Side-chain edits in a minibinder against Fkbp12

The site on the arthropod peptidyl-prolyl cis-trans isomerase Fkbp12 poses a mixed chemical problem. Aromatic and aliphatic side chains lie beside exposed backbone and charges of both signs, so a binder must cover nonpolar surface while compensating polar groups for the water it displaces.

A helical minibinder of 82 residues was varied one edit at a time, and each variant was compared with its parent, the best design up to that point. All structures and binding outcomes were computed, and none was measured.

Target sequence: MGVQVVPIAPGDGSTYPKNGQKVTVHYTGTLDDGTKFDSSRDRNKPFKFTIGKGEVIRGWDEGVAQLSVGQRAKLICSPDYAYGSRGHPGVIPPNSTLTFDVELLKVE

Starting binder sequence: QNERIREELKSKYKEYRREAQEAKTAEELEKLIRKIDREIERILELMAEAKRTGKLDYGMLWEKLFMFINLNARVSEKLAAQ

A model of the two together, with the target as the first chain:
């Protein structure tokens, strides 16, 4: 239960997001069956959010905080750390474990 | 039209985030969840229109959908903790 961070490519090893900072990421989200449900890369526009403030699912608030700038990793989020038993009809099934291939581009 | 929609959705998101921070009762949280659900349905309708006509920015709408779905998940967590 929670978020598992599986490294794909290293970051700078020194610049980590702190609560309240704005972070910029690229991500690709997939379901357990490999189905892509969303990707900022397909939109060619990075996604920005303020970390540690509940703007994103708990798996992201906790998982992205473990990345340094430039790092790419899979965030494997249990349902409790994602969209729970509710899911979202037509997008995320109930009780879904989700994998996000996330690259941390910037912290400001 | 896309800029107007983007600004409207941005304004609604800020409003609902403030409500989520200020809500103190299960009833307030449940009402907020319903408001956010209605906005999600409106965004899905706009996305369908974007696919059908090509005249709306589908990618921008998807980004807004992601923001509202995330907010609803956090409000739902708060409700469950009541």
């Amino acid at each position: 239960m929670g978020v598992q961070v599986v490294p794909i490519a290293p970051g700078d090893g020194s610049t980590y997001p702190k609560n309240g900072q704005k972070v910029t990421v690229h991500y690709t989200g997939t379901l357990d069956d490999g189905t892509k449900f969303d990707s900022s890369r397909d939109r060619n526009k990075p996604f920005k959010f303020t970390i540690g403030k509940g703007e994103v699912i708990r798996g992201w608030d906790e998982g992205v905080a473990q990345l340094s700038v430039g790092q790419r990793a899979k965030l494997i989020c249990s349902p409790d750390y994602a969209y729970g038993s509710r899911g979202h009809p037509g997008v995320i099934p109930p009780n879904s474990t989700l994998t996000f291939d996330v690259e941390l581009l910037k912290v400001e | 039209q896309n800029e107007r929609i983007r600004e409207e959705l941005k304004s609604k998101y800020k409003e609902y985030r403030r409500e989520a921070q200020e809500a103190k009762t299960a009833e307030e949280l449940e009402k907020l969840i319903r408001k956010i659900d209605r906005e999600i349905e409106r965004i899905l309708e706009l996305m369908a229109e974007a696919k059908r006509t090509g005249k709306l920015d589908y990618g921008m709408l998807w980004e807004k959908l992601f923001m509202f779905i995330n907010l609803n998940a956090r409000v739902s967590e708060k409700l469950a903790a009541q």

M67R replaced a methionine on the binder's third helix that rested against target Phe47. Relative to the parent, it was predicted to favor complex formation strongly, and it was carried forward. Arg67 kept the Phe47 contact and added a hydrogen bond to the backbone of target Lys48. Its long stem probably stood in for methionine while its tip supplied the polar bond.

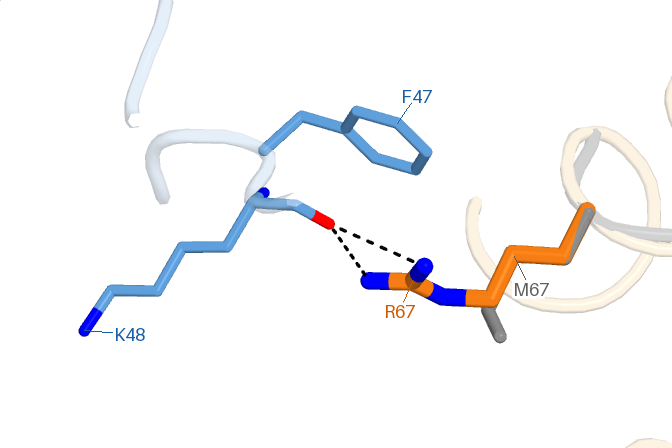
M67R beside target Phe47 and Lys48, with the old side chain gray, the new one orange and target residues blue. Throughout, dashed lines are the polar contacts of just the one model drawn; the discussion ignores those that don't recur across predictions.

R74V shortened a third-helix arginine that lay against target Gly54, Val56, Ile57 and Arg58, hydrogen-bonded to the Val56 backbone and formed a salt bridge with Asp61. Set against the parent, the variant was far inferior in predicted binding. Valine touched only Gly54, presumably lacking both the reach and the polar groups for the rest.

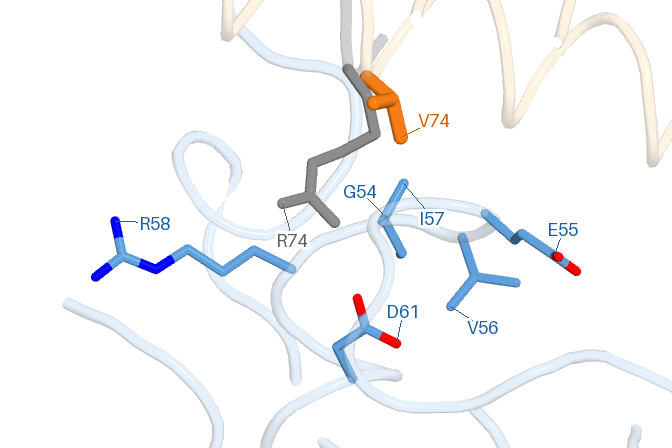
R74V beside the target's Gly54 to Arg58 stretch and Asp61.

I33V trimmed a second-helix isoleucine that only grazed target Arg86. The edit seemed to leave modelled affinity intact and was not adopted. Valine grazed the same residue, suggesting that the missing methyl group mattered little. Elsewhere, binder Arg6 no longer sat near the like charge of target Lys45.

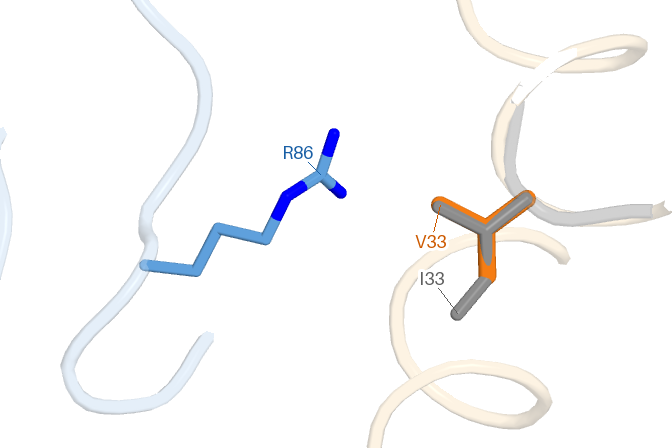
I33V near target Arg86.

I69L altered a third-helix residue in contact with target Tyr83 and His88. Predicted binding improved, and the variant became the parent. Leu69 kept only His88, but binder Glu41 gained a hydrogen bond to that histidine and binder Leu44 met target Val91. Moving the side chain's branch outward may have let the second helix settle against this loop.

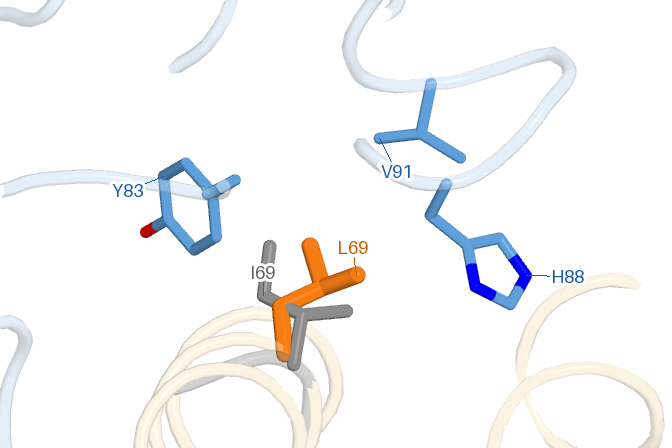
I69L among target Tyr83, His88 and Val91.

N70I replaced a third-helix asparagine that touched target Val56 and hydrogen-bonded to Tyr83. The edit was predicted to disfavor complex formation strongly and was dropped. The complex could not be modelled with confidence, so new contacts were unknown, but isoleucine's inability to make that hydrogen bond was a plausible cause.

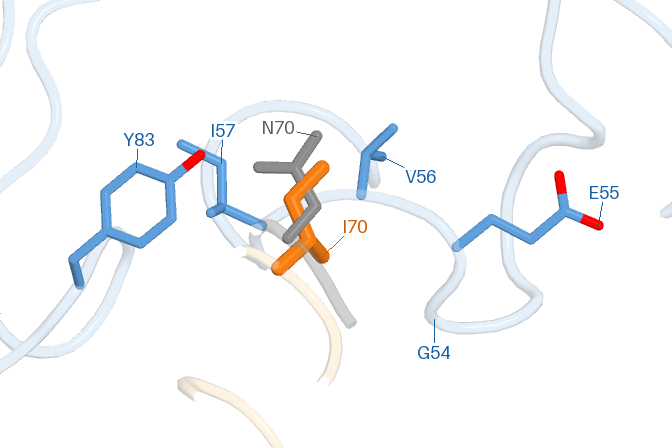
N70I with target Gly54 to Ile57 and Tyr83.

E63K reversed the charge of a third-helix glutamate that contacted target Arg43 and Phe47 and formed a salt bridge with Lys45. Its computed binding was far inferior to the parent's. Lys63 still touched Phe47, and binder Leu69 regained target Tyr83, but a positive charge now sat beside Lys45. Attraction had probably become repulsion.

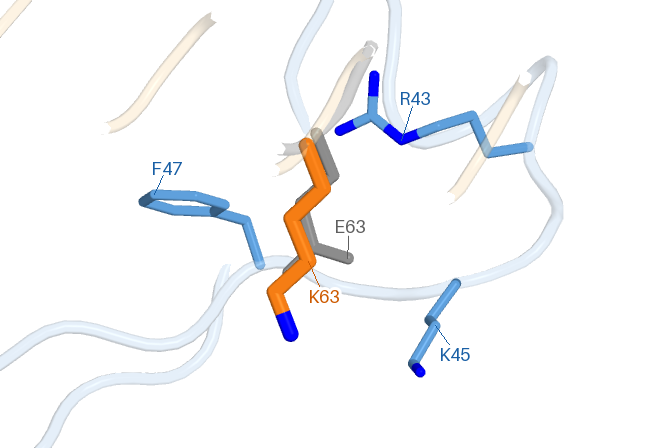
E63K beside target Arg43, Lys45 and Phe47.

R17F changed a first-helix arginine that hydrogen-bonded to the backbone of target Lys53 and Gly54 and leaned on Glu55. It seemed to enhance predicted affinity and was kept. Phe17 retained only the Glu55 contact, so the contacts did not explain the gain. The lost bonds may have been worth little in competition with water.

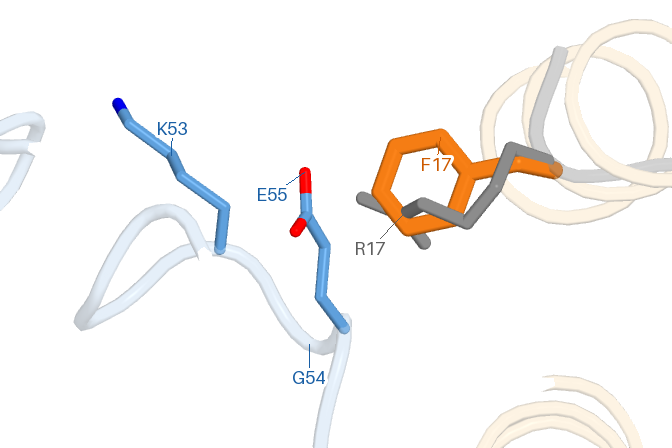
R17F beside target Lys53, Gly54 and Glu55.

R67Q exchanged the binder arginine that lay on target Phe47 and bonded to the Lys48 backbone. Modelled binding suffered, and arginine stayed. Glutamine held Phe47 but lost the bond, while binder Trp62 picked up target Arg43. Methionine had also lacked that bond, which pointed to it as the source of arginine's advantage.

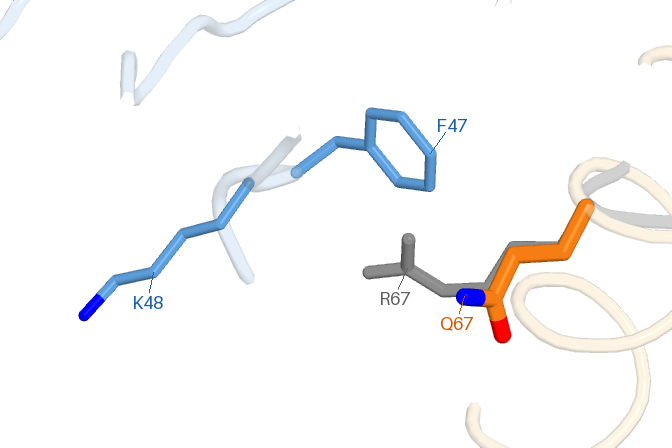
R67Q with target Phe47 and Lys48.

L69Y put an aromatic ring where the binder's leucine touched target His88. Relative to the parent, it was predicted to disfavor complex formation. Tyr69 still met His88, but binder Ile40 no longer did, while binder Phe17 reached target Lys53 and binder Asn72 hydrogen-bonded to target Arg86. The larger ring may have disturbed the fit around the histidine.

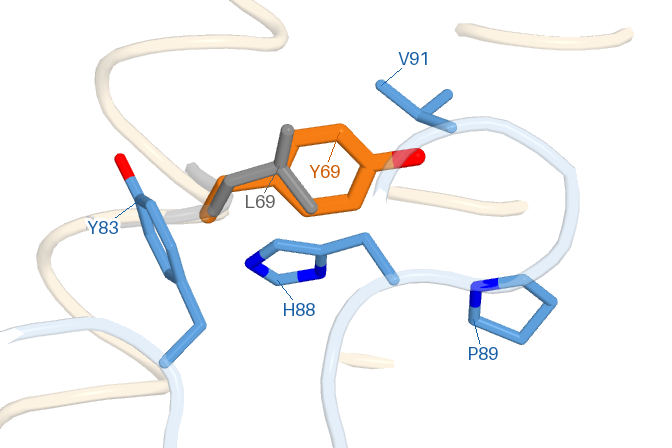
L69Y among target Tyr83, His88, Pro89 and Val91.

R74K preserved the charge of the binder arginine that stretched along the target's Gly54 loop to bond with the Val56 backbone and Asp61. The variant proved far inferior in computed binding. Lysine touched only Gly54, and added contacts from binder Trp62 to target Arg43 and binder Leu69 to target Tyr83 did not compensate. Charge alone apparently could not replace arginine's broad, hydrogen-bonding guanidinium group.

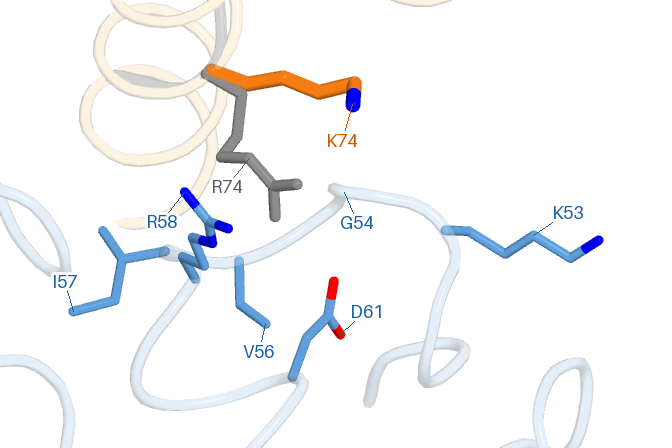
R74K with target Gly54, Val56, Ile57, Arg58 and Asp61.

A73F enlarged a third-helix alanine that sat against target Tyr83. It seemed to diminish predicted affinity sharply and was set aside. No reliable arrangement of the complex emerged. The helix probably approached the target too closely here to admit a phenyl ring.

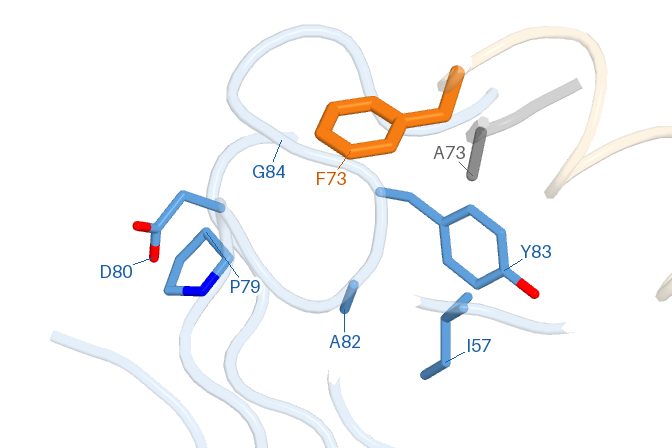
A73F among target Ile57, Pro79, Asp80, Ala82, Tyr83 and Gly84.

S76D placed an acid where a binder serine hydrogen-bonded to target Arg86. Predicted binding was essentially unaffected, and serine stayed. Asp76 formed a salt bridge with the same arginine, an attraction perhaps offset by the cost of stripping water from the charges.

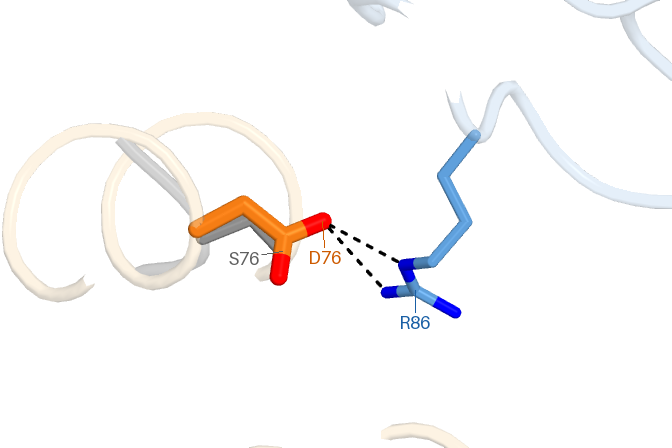
S76D beside target Arg86.

F66M removed a third-helix ring nestled among target Tyr27, Phe47, Trp60 and Phe100. The edit was computed to disfavor complex formation strongly. Methionine left those aromatics and touched target Asp38 instead, while binder Leu69 gained target Val91. A thin, flexible chain probably could not fill the pocket as the ring had.

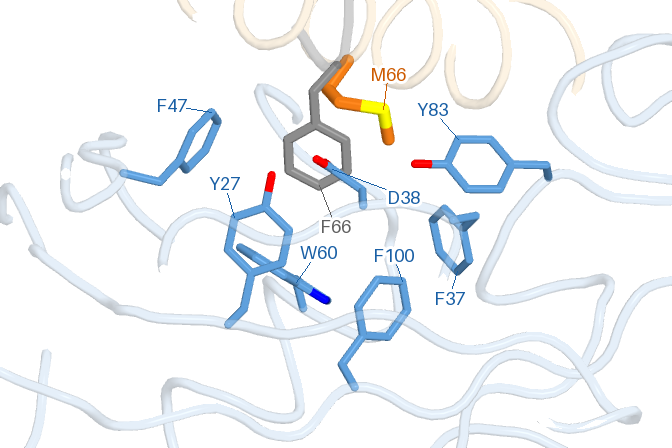
F66M with target Tyr27, Asp38, Phe47, Trp60 and Phe100.

E77N replaced a binder glutamate that brushed target Arg58 and Asp80. Against the parent, its predicted binding was inferior. Asn77 made only marginal contact with target Asp80 and Ala82. Such light contacts explained little, though attraction to Arg58 may have been lost.

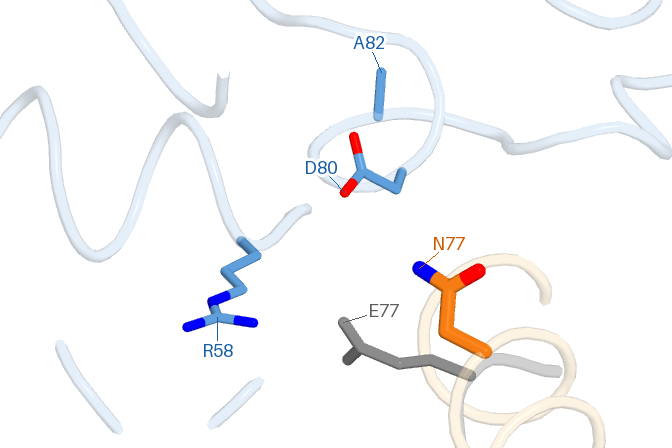
E77N near target Arg58, Asp80 and Ala82.

E41K reversed the charge of a second-helix glutamate that, in this parent, only skimmed target His88. It seemed to leave computed affinity intact and was not kept. Lys41 found no lasting partner on the target, suggesting that this position contributed little.

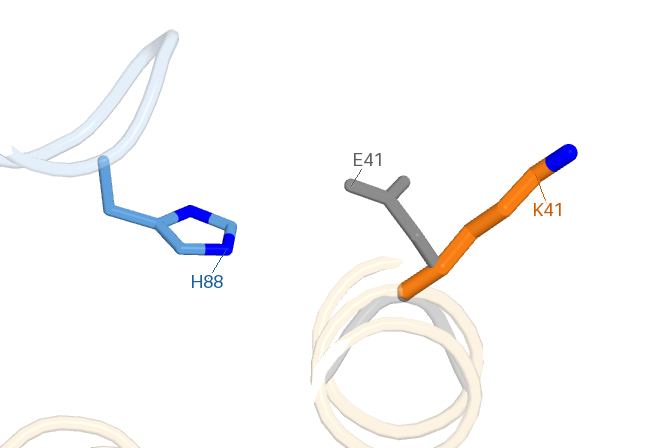
E41K near target His88.

R74W substituted an indole for the binder arginine bonded to the target's Val56 backbone and Asp61. Predicted binding suffered greatly, and the binder could not be placed with confidence. Taken with valine and lysine, this suggested that the position needed arginine's combination of reach, charge and hydrogen bonding.

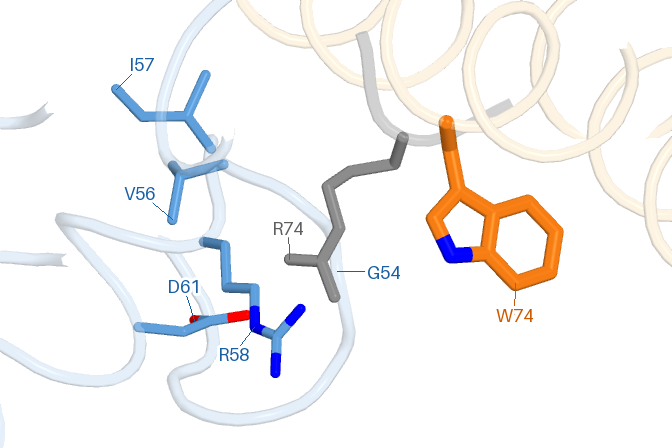
R74W with target Gly54, Val56, Ile57, Arg58 and Asp61.

N70P put proline in place of the binder asparagine that met target Val56 and bonded to Tyr83. Relative to the parent, it was predicted to disfavor complex formation heavily. There was no trustworthy model of the new contacts. Like isoleucine, proline could not supply the side-chain hydrogen bond, and it may also have distorted the helix.

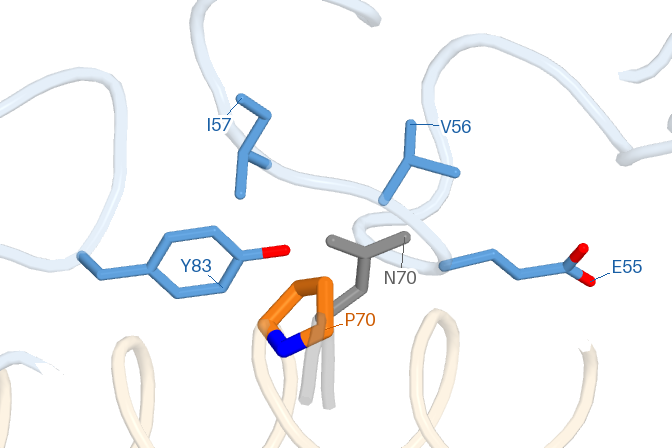
N70P with target Glu55, Val56, Ile57 and Tyr83.

W62K replaced a third-helix tryptophan that lay against target Asp38. The variant's modelled binding was superior to the parent's, and the edit was kept. Lys62 maintained that contact and added a hydrogen bond to the backbone of target Phe37. A flexible amine probably suited this polar strand better than an indole, although no salt bridge to Asp38 appeared.

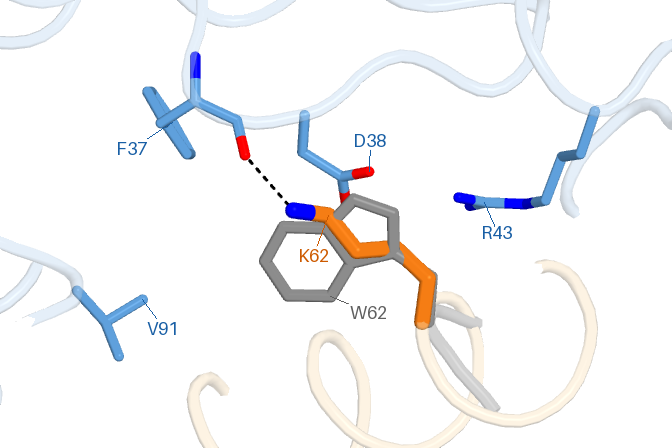
W62K among target Phe37, Asp38, Arg43 and Val91.

The best design overall carried R17F, W62K, M67R and I69L. Its predicted binding was far better than that of the starting design, and its interface was modelled with confidence.

Final binder sequence: QNERIREELKSKYKEYFREAQEAKTAEELEKLIRKIDREIERILELMAEAKRTGKLDYGMLKEKLFRFLNLNARVSEKLAAQ

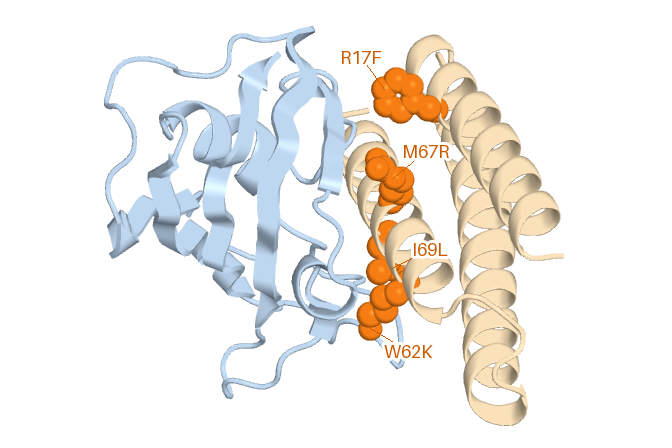
The final complex, with the target pale blue, the binder pale orange and side chains that differ from the start as orange spheres.

The predictions favored an interface carried mainly by the binder's third helix. Phe66 filled the target's aromatic pocket, Asn70 hydrogen-bonded to target Tyr83, and the small Ala73 fitted against the same ring. Arg74 engaged the target's Val56 backbone and Asp61, while Glu63 paired with target Lys45. Every replacement tried at these positions carried a large predicted cost.

Around that core, the predictions favored long, basic side chains that reached target backbone, as binder Arg67 and Lys62 did, along with leucine at 69 against target His88 and phenylalanine at 17 against target Glu55. Glutamate was preferred to asparagine at 77, where it formed a salt bridge with target Arg58 in the final model. Binder Asp37, Ile40 and Leu44 met target Arg86, His88 and Val91, respectively, but were never varied, and positions 33, 41 and 76 tolerated the edits tried. The predictions argued against a positive charge at 63, methionine in place of the ring at 66, aromatic bulk at 69 or 73, loss of the amide at 70, and even so mild a substitute as lysine at 74.